A binder for this site on the 3-hydroxyacyl-CoA dehydrogenase of an Actinomycetes bacterium has to cover a chemically mixed surface. Aliphatic side chains lie among hydroxyls, acids and arginines on a set of strands, with charged helical residues alongside, and burying any polar group costs it some of its water. The binder here is a 123-residue nanobody. No affinity measurements back what follows: the structures and outcomes are all predictions.

Target: MESKTMSPGEIAPTDASRELAFIAPAIIEVIEGARSVTQLGGLINEDVYQTLRRRAIEQATLRRERGLKPASYPKVTVTNIHQELQRPGLIDSIVLLRIKNRTRAMTVRLEHRIGRWLATAITVL

Starting nanobody: QVQLVESGGGLVQAGGSLRLSCAASGRINSARLMGWFRQAPGKERESVAAIGLRSGRAHYADSVKGRFTISRDNSKNTVYLQMNSLKPEDTAVYYCAAMNGIGKRTSEDNVYWGQGTQVTVSS

Co-folded model of the target and the binder:
């Protein structure tokens, strides 16, 4: 039996819109080299951390090979958030982001742990 | 592997309508979302619409809200994009995508793409 002991049935395990509105743009900034992945500590798990570190290194390598500088700060706007509650404390989501003149999609899995939502898996499309 | 086949593209005058279909086959059991993307000549591919395969909940890019509707056939692994009030700026190759296991760690299993279907809207 899995139940919260003190605050059953409140909204906390069903809505992560505020967390997604911060995390999704921040993930793009990490991949583009404008934000350190360590700034997302406490918001992401180890698997996501390693994924982002690898993606950021790959992008930095490509920029160096082509003589390019990191993006100084990409303008990233969340345009839509879709959340699908799989069970209490587990949300699968898709976030649409506007980056310059195009819309990109990101998927984020969130697990509610110790009073907060933690991103436990991501895919940037 | 998941195999996606798009159909329904074509040439239409501005203000007209088209209905795109995307049939999914193969190892579809792990797909959680399906969606439509488009790419105009000289531009980056962009998201158009997506639908949750469990919930049926749809969402849309701002540029198509109110004009496009994504839907799913419950008895088949098929999604549709009804495109109404088409504009010349909707001209693009439209791709169906299946997003396997939201948040899976391996990049090779994350997204499957169809071959694309051309939509041309004349003024």
């Amino acid at each position: 039996m899995e139940s919260k002991t003190m605050s059953p049935g409140e909204i906390a395990p069903t809505d992560a819109s505020r967390e997604l509105a911060f995390i999704a743009p921040a993930i793009i900034e990490v991949i583009e080299g404008a934000r350190s992945v360590t700034q997302l500590g406490g918001l992401i798990n180890e698997d996501v951390y390693q994924t982002l570190r690898r993606r950021a290194i790959e992008q930095a390598t490509l920029r160096r090979e082509r003589g390019l500088k990191p993006a100084s700060y990409p303008k990233v706007t969340v345009t839509n958030i879709h959340q699908e509650l799989q069970r209490p404390g587990l949300i699968d989501s898709i976030v649409l982001l506007r980056i310059k003149n195009r819309t990109r999609a990101m998927t984020v899995r969130l697990e509610h742990r110790i009073g907060r939502w933690l991103a436990t898996a991501i895919t940037v499309l | 592997q998941v195999q996606l086949v798009e159909s329904g593209g074509g040439l239409v005058q501005a203000g007209g309508s088209l209905r795109l279909s995307c049939a999914a086959s193969g190892r579809i059991n792990s797909a959680r979302l399906m969606g439509w993307f488009r790419q105009a000549p000289g531009k980056e591919r962009e998201s158009v619409a997506a639908i949750g395969l469990r919930s049926g909940r749809a969402h849309y890019a701002d540029s198509v809200k109110g004009r496009f509707t994504i839907s799913r056939d419950n008895s088949k692994n098929t999604v549709y994009l009804q495109m109404n009030s088409l504009k010349p700026e909707d001209t693009a190759v439209y791709y169906c995508a299946a997003m396997n296991g939201i948040g899976k760690r391996t990049s090779e299993d994350n997204v499957y793409w169809g071959q694309g279907t051309q939509v041309t809207v004349s003024s």

Numbering runs sequentially along each chain and follows no antibody scheme. Each mutant is made from, and compared with, the best design so far, which we call the reference.

With R105G, the predicted complex seems about as tightly bound as the starting one. Binder Arg105, in CDR3, lies against target Asp47 and forms a salt bridge with it, whereas glycine only grazes target Thr51. Binder Leu33 meanwhile picks up target Thr107. The salt bridge apparently contributes little net, and the starting design remains the reference.

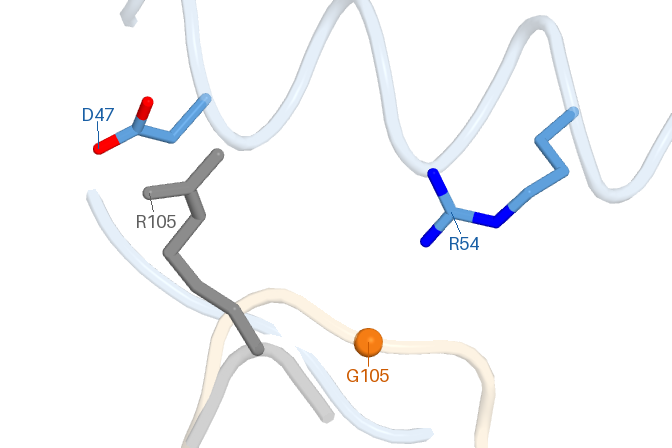
R105G near target Asp47 and Arg54, with the old side chain in gray, the new in orange and target residues in blue. Only one of the repeated predictions is pictured each time, with dashes for its possible hydrogen bonds; the text follows the consensus of the predictions, so the two can differ.

Following R32F, the target is expected to be bound far better. In CDR1, binder Arg32 merely brushes target Gln86 and Asp92, while phenylalanine settles against Asp92, Ser93 and Thr107. Binder Gly101 gains a backbone hydrogen bond to target Arg109, although binder Ile102 comes off Asp92 and Thr107. A rigid ring probably covers these strands better than a flexible, strongly hydrated cation. This mutant becomes the reference.

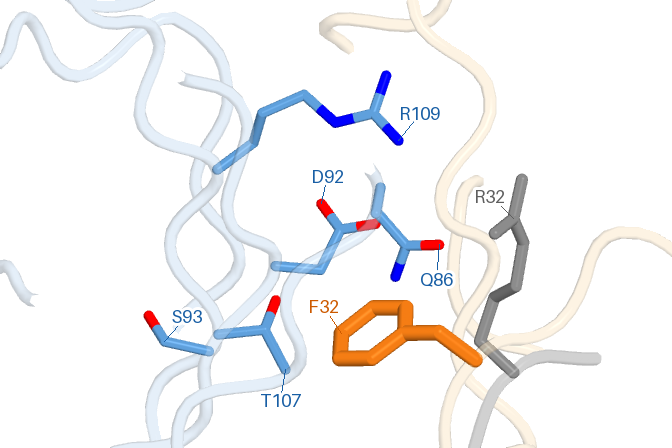
R32F with target Gln86, Asp92, Ser93, Thr107 and Arg109.

According to the prediction, I102Y makes the binder no better or worse at holding the target. Ile102 of CDR3 hardly reaches target Arg109. Tyrosine rests on target Arg109 and Ala121, hydrogen-bonds to Thr107 and Thr123, and adds a backbone hydrogen bond to Arg109. The richer contacts do not explain the tie, though the new bonds may only repay the water they displace. Isoleucine stays.

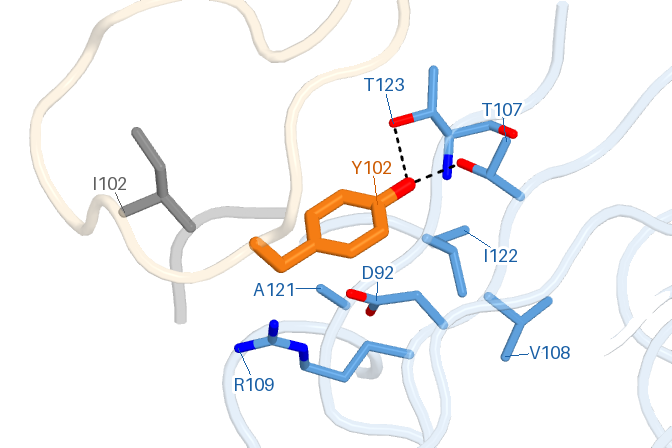
I102Y with target Asp92, Thr107 to Arg109, and Ala121 to Thr123.

The G103Q+T106I mutant is computed to bind less tightly than the reference. In CDR3, Gly103 skims target Arg109, whereas Gln103 leans on target Ala121; Ile106 loses the threonine's faint contact with target Asp47 and Thr120. The pose shifts, giving binder Asn110 a hydrogen bond to target Thr123 but breaking the salt bridge from binder Asp62 to target Arg98. Either replacement could be responsible, and neither is kept.

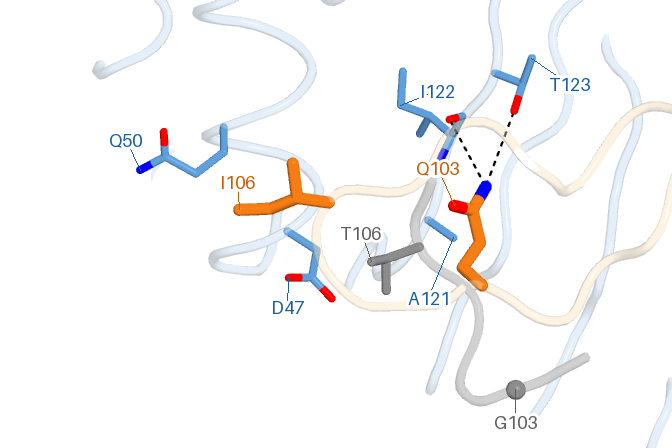
G103Q+T106I, with the old binder laid onto the new pose, near target Asp47, Gln50 and Ala121 to Thr123.

With S107G in place, the binder matches the reference in predicted binding. Serine and glycine at this CDR3 position both make only glancing contact with target Thr123, so the hydroxyl seems to be doing little. The reference is unchanged.

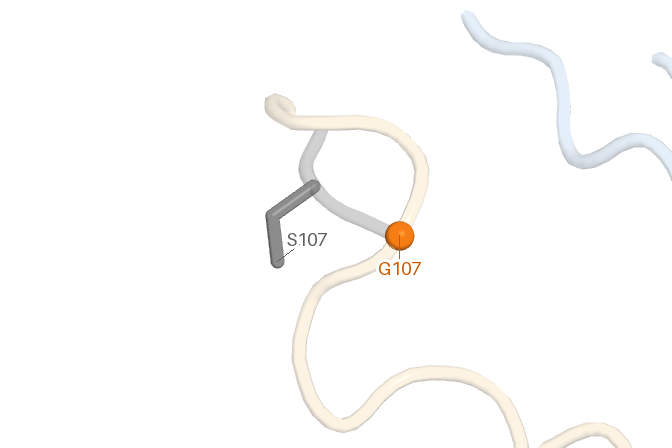
S107G, with the old binder laid onto the new pose and no target residue close enough to draw.

The D109A mutant's modelled engagement with the target likely remains steady. Neither aspartate nor alanine at this CDR3 position makes a lasting target contact, which presumably explains why removing the charge goes unnoticed. The replacement is not carried forward.

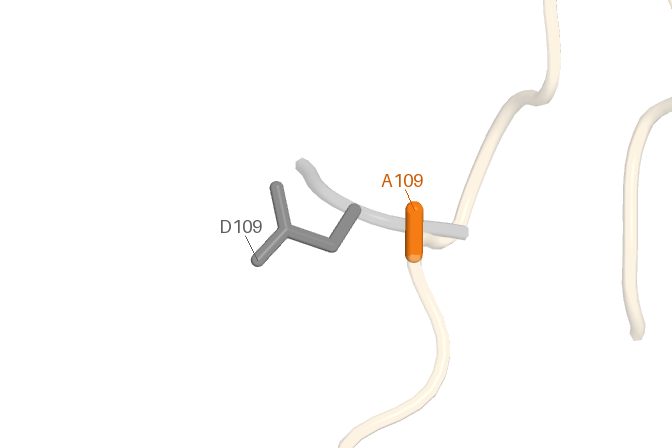
D109A, with the old binder superposed on the new pose and no target residue within drawing range.

With S55Y+E108Y, the predicted complex seems more loosely bound. In CDR2, Ser55 hydrogen-bonds to target Glu84, while Tyr55 simply lies against it. In CDR3, Glu108 has no steady partner, and Tyr108 reaches target Arg54; binder His59 also gains target Ile94. Covering a carboxylate while removing its donor may outweigh the extra packing, but the two replacements are not tested apart. Both are dropped.

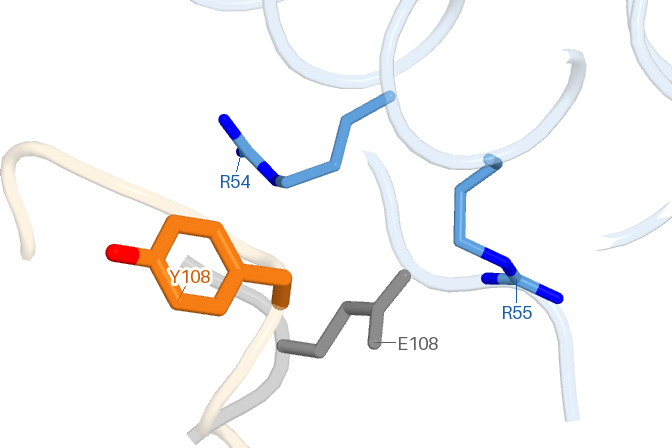
E108Y beside target Arg54 and Arg55.

Following F32V, the target is expected to be bound worse than by the reference. Of the ring's target partners, Asp92, Ser93 and Thr107, valine keeps only Asp92. Binder Arg54 and Ser55 gain backbone hydrogen bonds to target Glu84, and binder Arg45 loses its own to target Arg102. Valine is hydrophobic but seems too small to span the patch, so Phe32 stays.

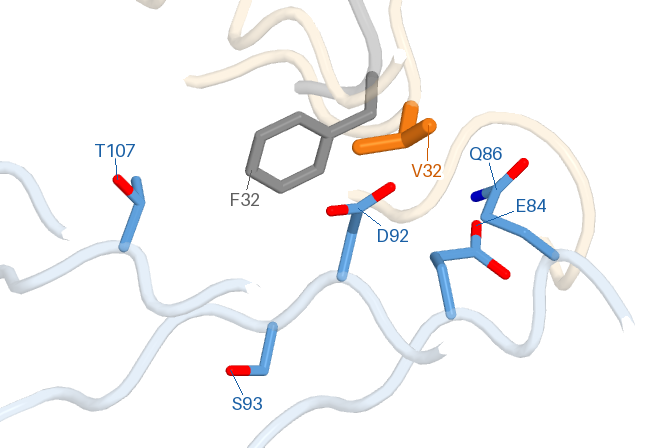
F32V with target Glu84, Gln86, Asp92, Ser93 and Thr107.

According to the prediction, M99V makes the binder far better at holding the target. Met99 of CDR3 sits on target Thr107 and Leu125; valine sits on Thr123 and Leu125. Binder Phe32 now reaches target Ile94, and binder Ser47 reaches target Arg104. The hydrogen bond to target His82 passes from binder His59 to Arg57, while that from binder Gly101 to target Arg109 disappears. The compact, branched side chain may let the surfaces seat more closely. This is the new reference.

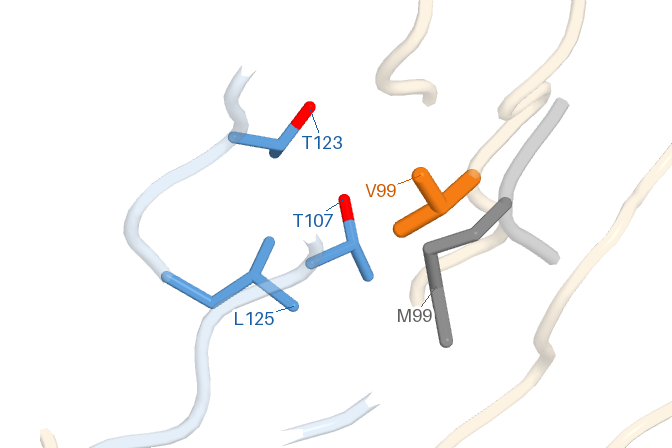
M99V with target Thr107, Thr123 and Leu125.

The F32M+I102T mutant is computed to bind far less tightly than the reference. Binder Phe32 by now covers target Glu84, Asp92, Ser93, Ile94 and Thr107, of which methionine retains Asp92 and Thr107. Binder Thr102 scarcely meets target Arg109, where isoleucine packs. Binder His59 slips from target Ile94 to Leu96, and binder Ser55 gains hydrogen bonds to target His82 and Glu84. Thinner packing at either replaced position could explain the loss, and the pair is discarded.

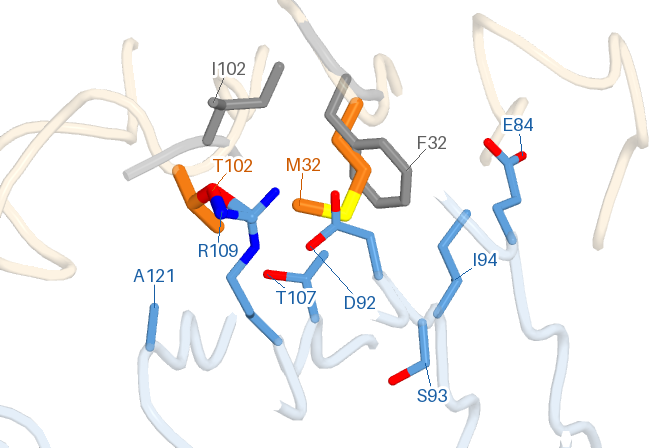
F32M+I102T with target Glu84, Asp92 to Ile94, Thr107, Arg109 and Ala121.

With F32M+R105K in place, the binder falls far short of the reference in predicted binding. Its Met32 holds only target Asp92, and its Lys105 trades the salt bridge to target Asp47 for marginal contact with Asp47 and Thr120. Binder Val99 leaves target Thr123, while binder His59 gains target Leu96. Since removing Arg105 is tolerated in the starting design, the missing ring is the likelier cause, though it is not isolated here. The reference stands.

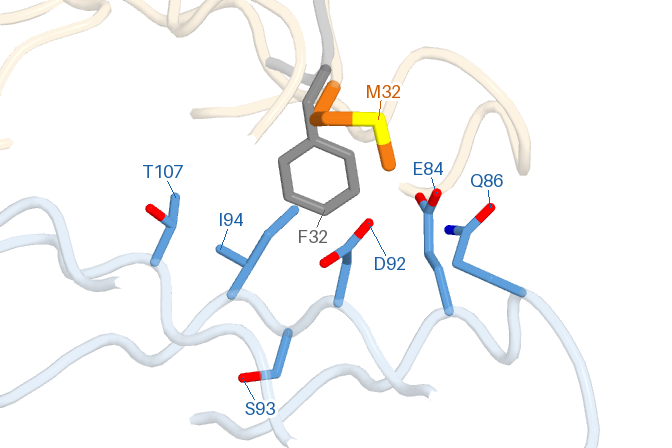
F32M with target Glu84, Gln86, Asp92 to Ile94 and Thr107.

The R57A mutant's modelled engagement likely holds steady. Arg57 of CDR2 both touches and hydrogen-bonds to target His82; alanine keeps the packing alone, and binder His59 adds target Leu96. That hydrogen bond looks dispensable, but with no advantage to alanine, arginine stays.

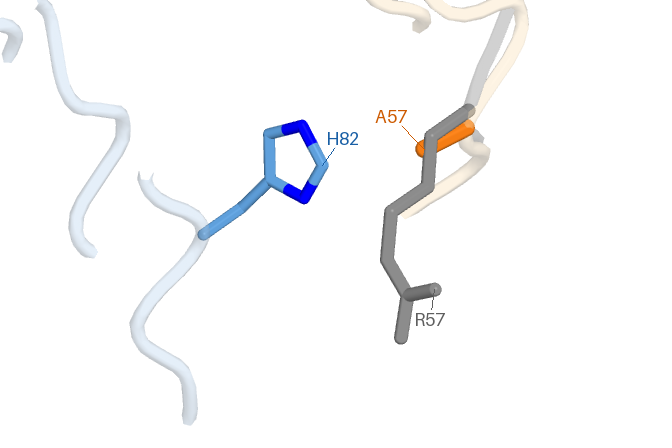
R57A beside target His82.

With G52S+S107D, the predicted complex seems more tightly bound. In CDR2, Ser52 hydrogen-bonds to target Glu84, which glycine only grazes. In CDR3, Ser107 just brushes target Thr51 and Ile122, whereas Asp107 rests on Thr51 and forms a salt bridge with target Arg55. Binder Arg54 pairs with target Asp92, though it also nears the like-charged target Arg109. Binder Arg57 loses its hydrogen bond to target His82, and binder Val111 leaves target Thr123. Each replacement gives a target charge a complementary partner, so either or both may help. Both enter the reference.

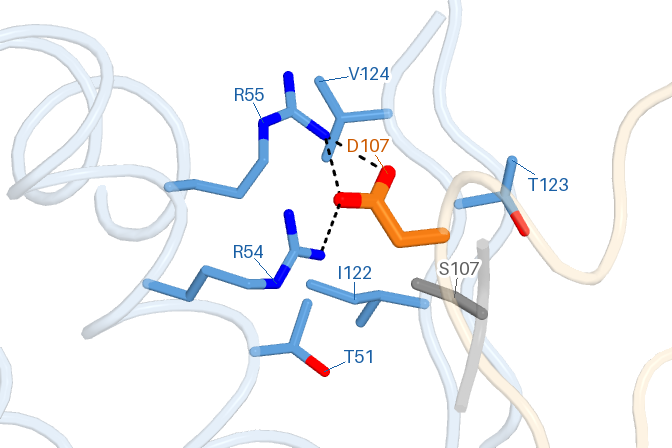
S107D with target Thr51, Arg54, Arg55 and Ile122 to Val124.

Following F32L+S55D, the target is expected to be bound less well. Binder Leu32 keeps target Asp92 and Thr107 but gives up Glu84, Ser93 and Ile94. Binder Asp55 hydrogen-bonds to target His82, yet puts a negative charge beside Glu84, the serine's former partner. The salt bridge from binder Glu108 to target Arg54 also goes, though binder Phe37 gains target Ala105. Reduced coverage and repulsion are both plausible causes, and neither replacement is retained.

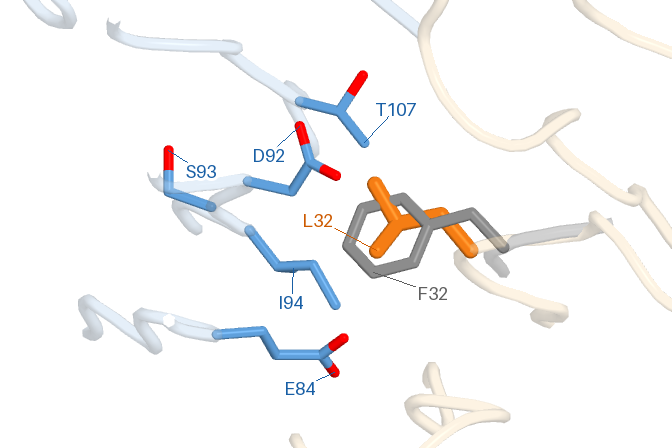
F32L with target Glu84, Asp92 to Ile94 and Thr107.

According to the prediction, T106Q leaves the binder's hold on the target about the same. Thr106 of CDR3 has no persistent contact, and glutamine only just reaches target Thr51, probably too lightly to matter. Threonine stays.

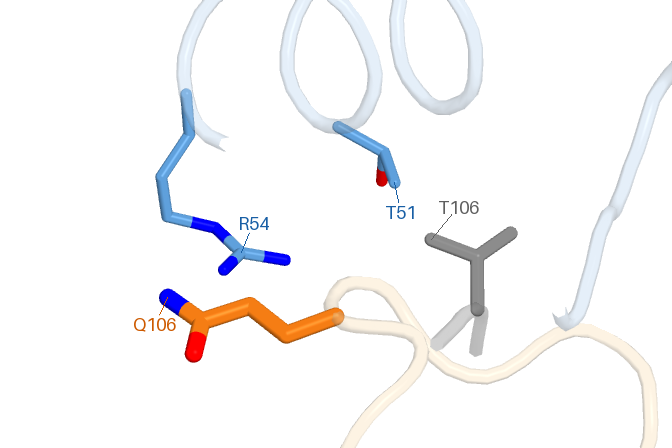
T106Q, with the old binder laid onto the new pose, near target Thr51 and Arg54.

The best design overall is R32F+G52S+M99V+S107D, which has a confidently modelled interface and is predicted to bind far better than the starting nanobody.

Final nanobody: QVQLVESGGGLVQAGGSLRLSCAASGRINSAFLMGWFRQAPGKERESVAAISLRSGRAHYADSVKGRFTISRDNSKNTVYLQMNSLKPEDTAVYYCAAVNGIGKRTDEDNVYWGQGTQVTVSS

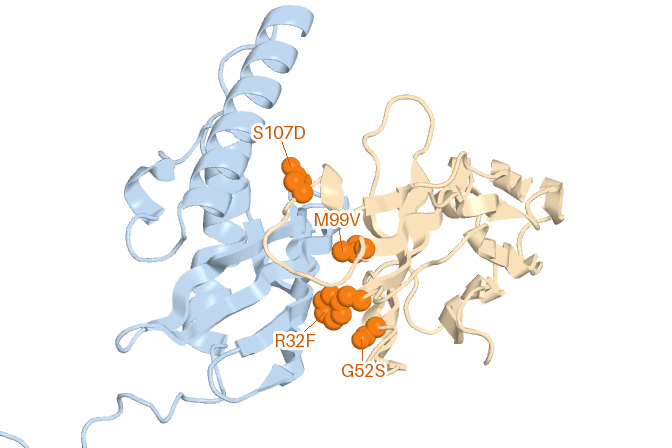
The final complex, with the target in pale blue, the binder in pale orange and the side chains that differ from the start as orange spheres.

For this target, the predictions favor a close fit over the strands above all: phenylalanine at binder position 32, spanning target Glu84, Asp92, Ser93, Ile94 and Thr107, and a compact valine at binder position 99 against target Thr123 and Leu125. Around these, binder Phe37, Val111 and Trp113 gather on Leu125, and framework residues 44, 45 and 47 run along target Arg102 to Arg104, though none of these is varied. The predictions also favor small hydroxyl donors at binder positions 52 and 55, facing target Glu84, and an acid at binder position 107, facing target Arg55, on evidence from paired replacements only.

They disfavor giving up the ring at position 32 and, less certainly, placing bulk or negative charge at 55 or enlarging 103 and 106 together. Extra hydrogen bonds from binder position 102 bring no predicted gain, and the arginines at 57 and 105 appear expendable, so a polar contact in the model is not by itself a reason to expect tighter binding.